# Substitutions in a minibinder against the UPF0179 protein EU534_00615

The target was the UPF0179 protein EU534_00615, from unclassified Candidatus Heimdallarchaeota.

Target sequence: MVISLVPKAVAKEGYQFTHLGGTETCKSCKFISVCVNSLEIGSTYEIIKVREKEHSCLIDDGLMVVCDLKEMNDLLTVKFQKFLDDVVITRKPIDCIEDLCENYDYCVSEKYALISKVKVLKNKGKIHCPLKYDLVLIEGKKITQ

Starting binder: NMFSFNKENLLEELEELEEKFPEYSELIEEFKYFLRVVPSGHLSKEDKFMVRVIRRVIRILKALQ

The two are predicted to dock like this:
């Protein structure tokens, strides 16, 4: 559970978004700690509760509203391995040029742009790849440091 | 990594392309409207897909210059 600011126009329970970080202008914002720095870049959140408190945003037109957020597990692909039921795996970035593929965001992301260790929470099975990679979708969390 | 999505850069690229390709002005104006209303730091899955579409179209138009 984390509290942050979300644009009022999209703030409703069940809305999901990926946090991409703030911009240079956010460094001048008095709400940067709760709005930007409380969230992990590349993580996906779901709005659990929309609170009443609102603030103006320096960048986006309109109001930001305080929300309670749930951090979602990551959904990402890994190339198939014989022992993919391990709790922690080393994942290499997937090199994909099909940027309009429906599964693209599972394969290519900034969060997983480098070789990463990933805790496997759920094996969701094989998924289709137009480039014929042998891919398995997992629910997981990146292991940092 | 806080600058991975920069809608101001995309808007600027679309403005330049609109001048060179006025025949695509209606499409480009729709993309510009989308970028103005999309949250800068919080993208849904659908928003991320639309950003990829916009980037693909920009790439195509630049290749036609």
């Amino acid at each position: 559970m984390v509290i942050s600011l979300v644009p009022k126009a999209v703030a409703k329970e069940g809305y999901q978004f990926t946090h991409l970080g703030g911009t240079e202008t956010c460094k001048s914002c008095k709400f940067i700690s709760v709005c930007v720095n409380s969230l992990e870049i590349g993580s996906t959140y779901e709005i659990i509760k929309v609170r009443e408190k609102e603030h103006s945003c320096l960048i986006d037109d309109g109001l930001m509203v305080v929300c309670d957020l749930k951090e979602m597990n990551d959904l990402l692909t890994v190339k198939f391995q014989k022992f993919l039921d391990d709790v922690v795996i080393t994942r290499k970035p997937i090199d994909c040029i099909e940027d309009l593929c429906e599964n693209y965001d599972y394969c290519v992301s900034e969060k997983y742009a480098l070789i990463s260790k990933v805790k496997v929470l759920k094996n969701k099975g094989k998924i289709h790849c137009p480039l014929k990679y042998d891919l398995v979708l997992i629910e997981g969390k990146k292991i940092t440091q | 990594n806080m600058f991975s999505f920069n809608k101001e850069n995309l808007l600027e690229e679309l403005e330049e392309l609109e001048e060179k390709f006025p025949e695509y002005s209606e499409l480009i104006e729709e993309f510009k409207y989308f970028l103005r209303v999309v949250p800068s730091g919080h993208l849904s899955k659908e928003d991320k897909f639309m950003v990829r579409v916009i980037r693909r179209v920009i790439r195509i138009l630049k290749a036609l210059q």

Every structure described here, and every gain, loss or tie, was computed rather than measured.

## Round 1: Asp47 to Arg and Phe49 to Tyr

In the binder's third helix, Asp47, which grazed the target's Tyr15, became Arg, and Phe49, which rested against the target's Leu100, became Tyr. The variant ranked worse than its parent, the best design so far, and was dropped.

Arg47 only brushed the target's Val10 and Tyr15, Tyr49 stayed against Leu100, and binder Ser44 lost touch with Tyr15. Neither new polar group found a partner, though either substitution could have caused the decline.

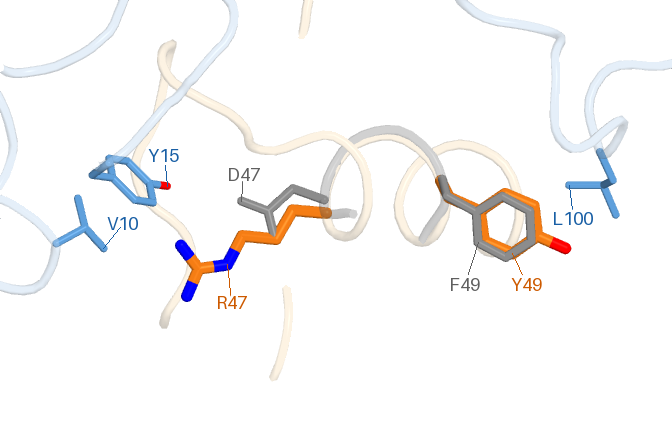
Asp47 to Arg and Phe49 to Tyr near target Val10, Tyr15 and Leu100, with old side chains gray, new ones orange and target residues blue. Throughout, dashed lines are the polar contacts of just the one model drawn; the text counts only contacts that most of the models share.

## Round 2: Phe3 to Leu

Phe3, in the binder's N-terminal loop, had no persistent target contact and was changed to Leu. Predicted affinity was essentially unchanged, so the parent stayed.

Leu3 lay along the target loop from Leu20 to Thr23, and binder His42 reached the target's Pro7. These added contacts brought no evident benefit.

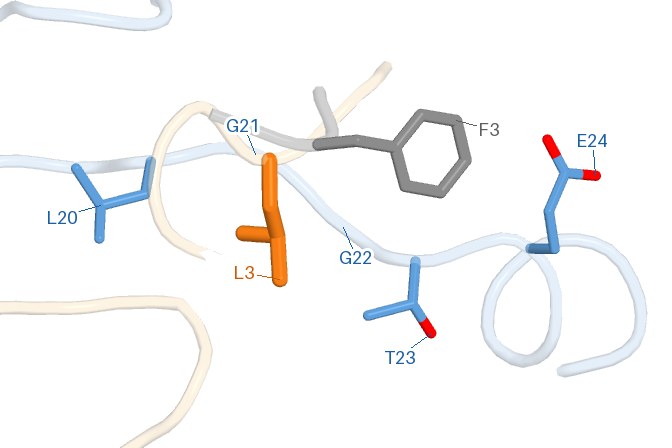
Phe3 to Leu beside target residues Leu20 to Glu24.

## Round 3: Ser44 to Val

Ser44, in the binder loop preceding the third helix, sat against the target's Tyr15 and was replaced by Val. This design underperformed in silico and was discarded.

Val44 could not be placed reliably, so the contacts offer no explanation. A branched, nonpolar side chain may suit this loop less well than a small polar one.

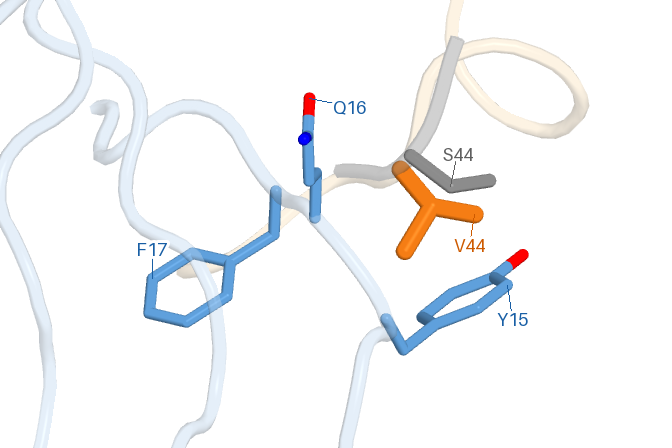
Ser44 to Val with target Tyr15, Gln16 and Phe17.

## Round 4: Gly41 to Asn

In the same binder loop, Gly41, whose backbone hydrogen-bonded to that of the target's Leu20, became Asn. Predicted binding was stronger, and the variant became the parent.

Asn41 kept that bond, added a backbone hydrogen bond to the target's His19 and nestled against Gly21. Binder Ser40 gained contact with the target's Ile59, while binder Lys48 no longer leaned on Thr18. Asn tolerates many backbone conformations typical of Gly, so it probably preserved the loop while engaging more of the target.

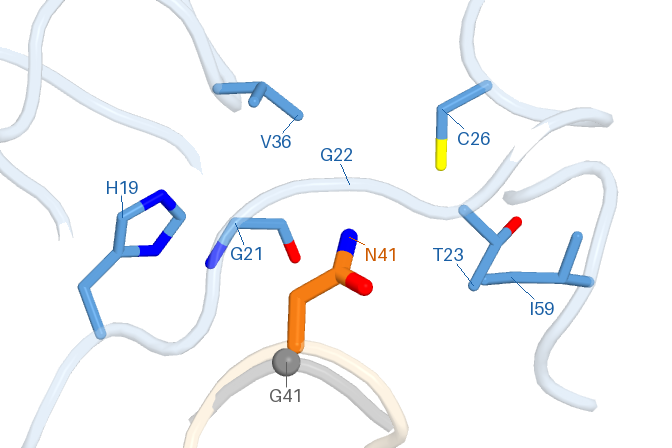
Gly41 to Asn among target His19, Gly21, Thr23 and Ile59.

## Round 5: Phe3 to His and Lys48 to His

Two binder residues became His. In the new parent, Phe3 touched the target's Thr18, Leu20, Ser109 and Glu110, while Lys48, in the third helix, hydrogen-bonded to Thr18 and lay against Asp105. The variant ranked level with the parent, which was retained.

His3 shifted to the target's Leu20–Thr23 loop, and His48 only skimmed Thr18, Leu20 and Asp105. Either both changes mattered little or their effects cancelled.

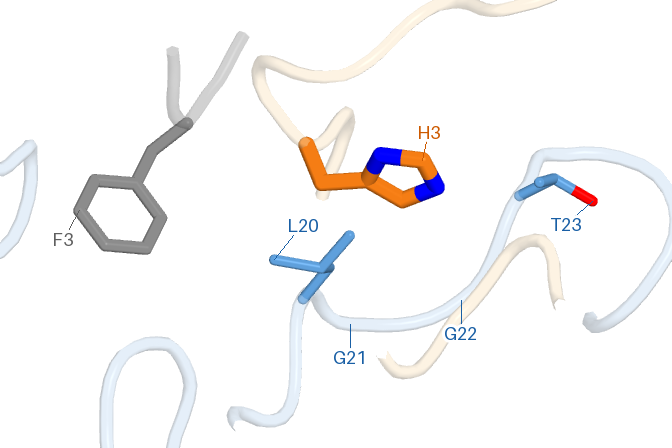
Phe3 to His by target Leu20 to Thr23, with the old binder superimposed on the new pose.

## Round 6: Leu43 to Tyr

The binder's loop residue Leu43, which paired its backbone with the target's Thr18 and its side chain with Leu20, was changed to Tyr. Predicted affinity was lower, and the substitution was rejected.

Tyr43 retained both interactions, although binder Arg52 lost a hydrogen bond to the target's Cys101 backbone. The contacts say little about the cause, but a bulky ring may fit beside Leu20 less comfortably than an aliphatic group.

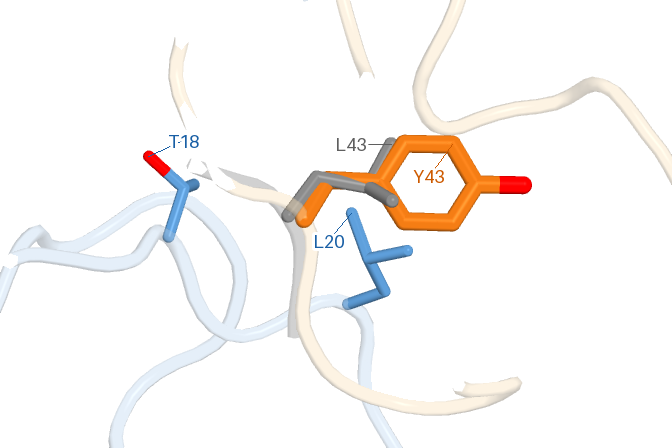
Leu43 to Tyr next to target Thr18 and Leu20.

## Round 7: Ser40 to Thr

Ser40, in the same binder loop, touched the target's Ile59 and hydrogen-bonded to Asp60 through both backbone and side chain. With Thr in its place, predicted binding held steady, and the parent stood.

Thr40 reproduced these interactions, presumably because it kept the hydroxyl. Binder Phe3 reached the target's Ile41, and the Arg52 bond to Cys101 vanished again, this time without a net penalty.

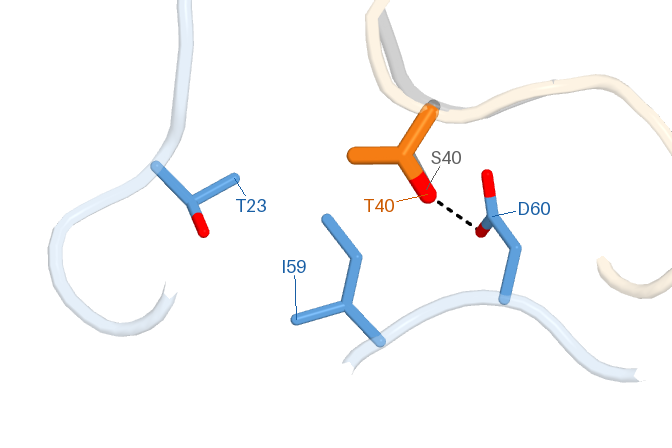
Ser40 to Thr with target Thr23, Ile59 and Asp60.

## Round 8: Asn1 to His and Asn41 to Ser

The binder's Asn1, with no lasting target contact, became His, and Asn41, which engaged the target's His19, Leu20 and Gly21, became Ser. The pair ranked lower and was not kept.

His1 remained unengaged. Ser41 kept the Leu20 bond and hydrogen-bonded to the Gly21 backbone, but lost His19. The binder's Phe3, Ser40 and Arg52 also let go of the target's Glu110, Ile59 and Cys101, respectively. Losing what Asn41 had added was the likelier cause, although it was not isolated.

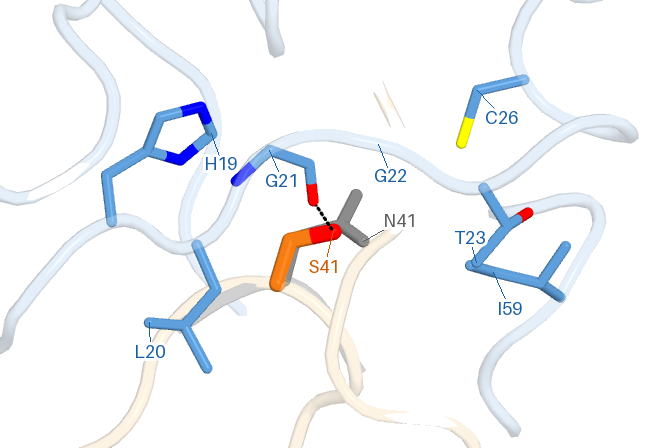
Asn41 to Ser near target His19, Leu20, Gly21 and Ile59.

## Round 9: Asn1 to His and Arg56 to Gly

The binder's Asn1 again became His, now alongside Arg56 to Gly in the third helix. Arg56 had formed a salt bridge with the target's Asp99 and rested on Leu100. Predicted binding was weaker, leaving the parent in place.

Gly56 made no stable contact, and the Arg52 bond to Cys101 disappeared. His1 grazed the target's Ile41, and binder Met2 met Gly22. Gly removed a charge pair and tends to destabilize helices, making it the more plausible culprit.

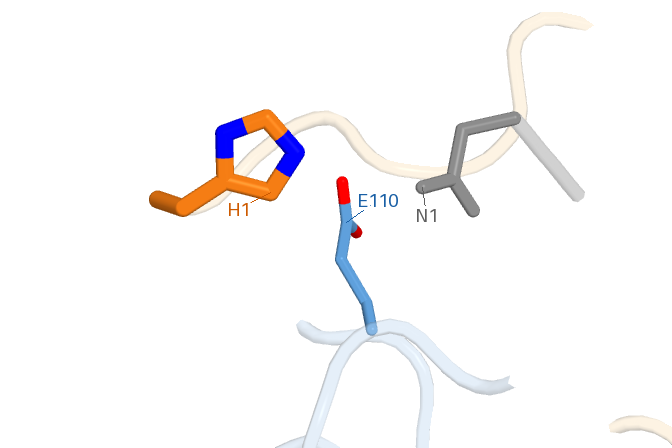
Asn1 to His with target Glu110, the old binder overlaid on the new pose.

## Round 10: Met2 to Arg and Leu43 to Ile

Met2, in the binder's N-terminal loop, scarcely reached the target's Tyr104 and became Arg. Leu43, which held the target's Thr18 and Leu20, became Ile. The variant outperformed the parent in silico by a wide margin, and both substitutions were carried forward.

Arg2 lay along the target's Leu20, Gly21 and Thr23 and hydrogen-bonded to the Gly21 backbone. Binder Phe3 gained a backbone pairing with Leu20 and contacts with Ile41 and Lys111. Ile43 kept Leu's interactions, while binder Arg52 and Val53 lost their links to Cys101 and Leu100, respectively. A better-anchored N-terminus probably explained the gain, but Ile43 may have contributed.

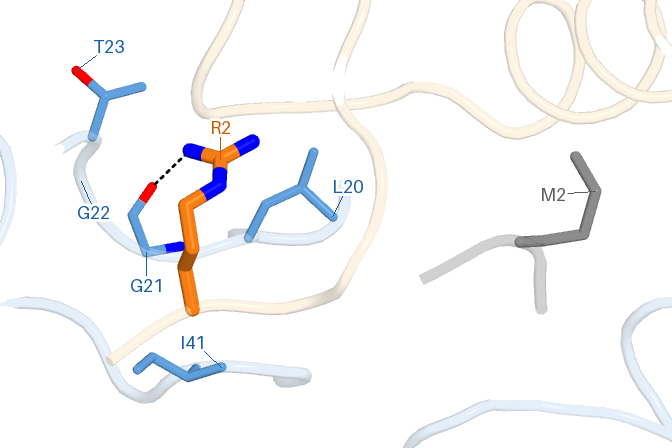
Met2 to Arg by target Leu20, Gly21 and Thr23, with the old binder superimposed on the new pose.

## Round 11: Phe3 to Pro and Ser40 to Ile

Binder Phe3, now paired with the target's Leu20 backbone and touching Leu20, Ile41, Gly42, Glu110 and Lys111, became Pro. Ser40, the partner of Ile59 and Asp60, became Ile. Predicted affinity was far lower, and neither change was adopted.

Pro3 merely brushed Glu110, and Ile40 only grazed Leu20. Binder Arg2 released Leu20 and Gly21, and new contacts from binder His42 did not compensate. Pro lacks a backbone NH and Ile lacks a hydroxyl, so either could have broken important hydrogen bonds.

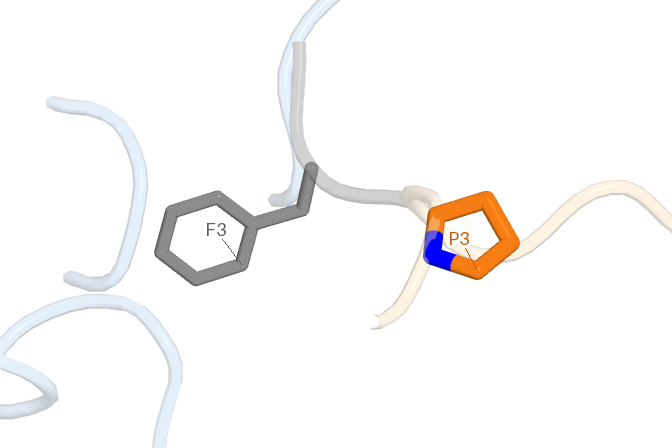
Phe3 to Pro, with the old binder overlaid on the new pose and no target residue near enough to draw.

## Round 12: Arg52 to Glu

Arg52, in the binder's third helix, formed a salt bridge with the target's Asp105, hydrogen-bonded to the Asp99 backbone and lay against Asp99 and Tyr104. Its replacement by Glu ranked far worse and was abandoned.

Glu52 lost these interactions and put a negative charge near Asp105, probably turning attraction into repulsion. The binder's Arg2 again lost Leu20 and Gly21.

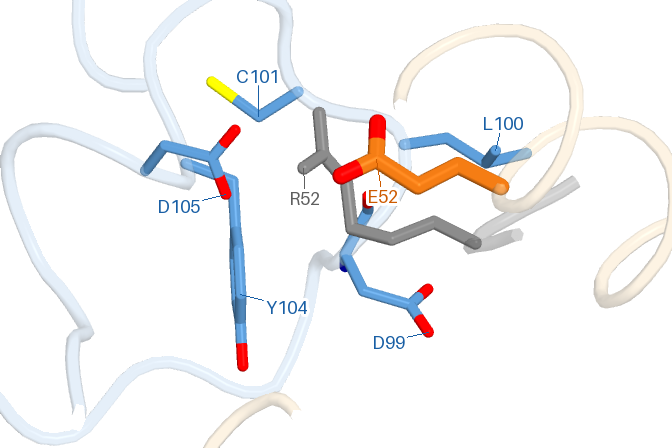
Arg52 to Glu facing target Asp99, Tyr104 and Asp105.

## Round 13: Phe49 to Ile and Arg56 to His

Binder Phe49 became Ile and Arg56 became His. Both had touched the target's Leu100, and Arg56 had also paired with Asp99. The design underperformed badly in silico, so the parent remained.

Ile49 had no consistent contact, and His56 kept Leu100 but lost the salt bridge. Binder His42 gained a hydrogen bond to the target's Leu5 backbone, while Arg2 slipped from Leu20 and Gly21. Shorter reach at either position, or the missing charge, could have been responsible.

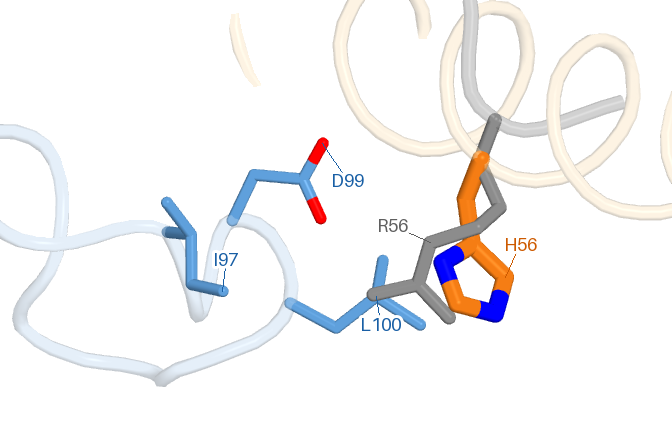
Arg56 to His near target Ile97, Asp99 and Leu100.

## Round 14: Lys48 to Ser

Binder Lys48, which in this parent lay against the target's Asp105 without a salt bridge, was changed to Ser. Predicted affinity was higher, and the variant took over as parent.

Ser48 hydrogen-bonded to Asp105, and binder Arg52 and Val53 regained the target's Cys101 backbone and Leu100, respectively. The short hydroxyl side chain may have let the helix settle more snugly.

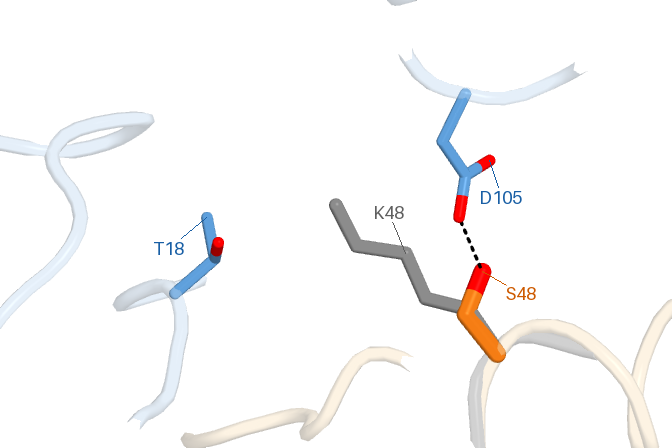
Lys48 to Ser with target Thr18 and Asp105.

## Round 15: Arg2 to Ala and Phe3 to Leu

Binder Arg2, which held the target's Leu20, Gly21 and Thr23, became Ala, and Phe3, which spanned Leu20, Ile41, Gly42, Glu110 and Lys111, became Leu. Predicted binding was much weaker, and the variant was set aside.

Ala2 just reached Glu110, which binder Ser4 also met. Leu3 touched only Leu20 and lost the backbone pairing. Leu had been neutral in round 2, before this segment was anchored, so the loss could reflect the removal of Arg2, a new dependence on Phe3, or both.

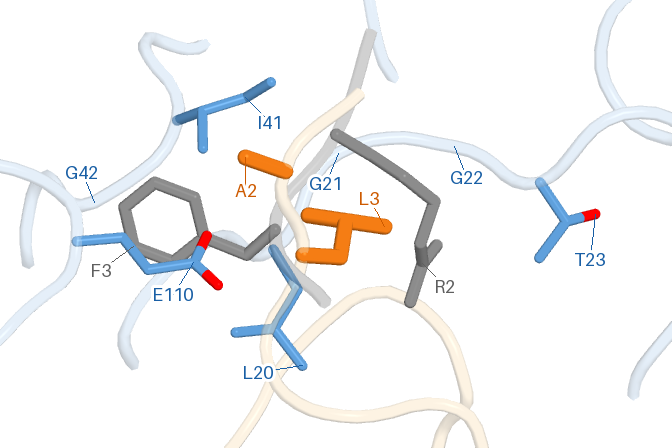
Arg2 to Ala and Phe3 to Leu near target Leu20, Gly21, Thr23, Ile41 and Glu110.

## Round 16: Lys7 to Gln

Lys7, in the binder's first helix, formed a salt bridge with the target's Asp60 and was replaced by Gln. This variant ranked far lower and was not retained.

Gln7 found no lasting partner, suggesting that the charge mattered. Binder Arg2 also lost Leu20 and Gly21, as it had after several unrelated substitutions, so its grip appeared easily disturbed.

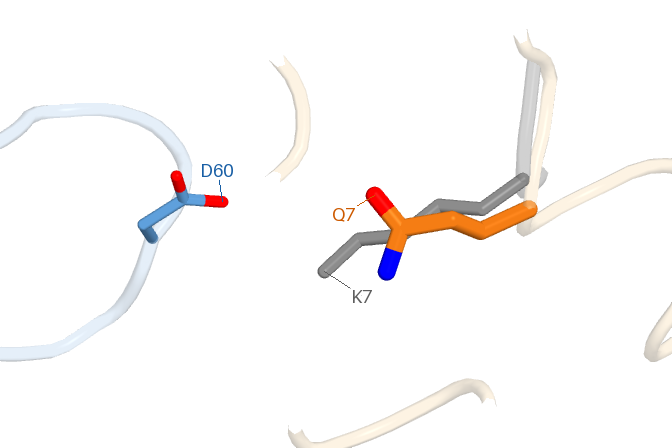
Lys7 to Gln with target Asp60.

## The final design

The best design, from round 14, combined Met2 to Arg, Gly41 to Asn, Leu43 to Ile and Lys48 to Ser. It ranked far higher than the starting binder, and its interface was modelled with confidence.

Final binder: NRFSFNKENLLEELEELEEKFPEYSELIEEFKYFLRVVPSNHISKEDSFMVRVIRRVIRILKALQ

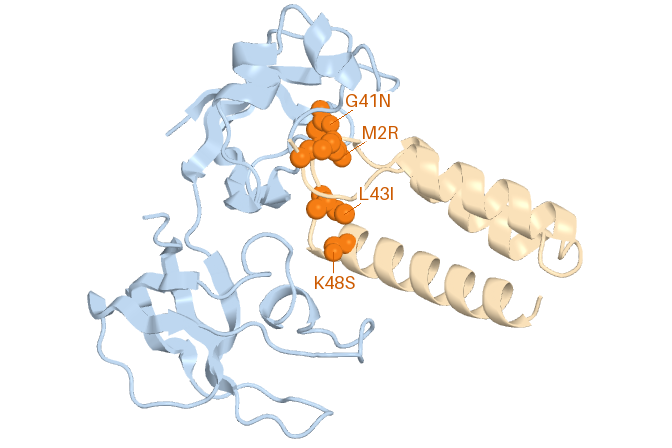
The final complex, with the target pale blue, the binder pale orange and the substituted side chains as orange spheres.

## What the predictions favor

Around the target's Thr18 to Thr23, the predictions favored backbone pairing from two binder loops. One carried Arg2 and Phe3, and the other Asn41 and an aliphatic residue at 43, with Ile in the best design.

The target's acidic residues called for positive charges and small hydrogen-bond donors. Asp60 was served by binder Lys7 and by Ser or Thr at 40, Asp105 by Ser48 and Arg52, and Asp99 by Arg56 and the untested Arg59. Binder Phe49 and Val53 covered the neighboring Leu100.

The clearest changes to avoid were an acid at binder position 52, loss of the charge at 7, Tyr at 43 and Val at 44. Paired substitutions also cautioned, less conclusively, against shortening Arg2 or Arg56, replacing Phe49, or introducing Pro at 3 or Ile at 40.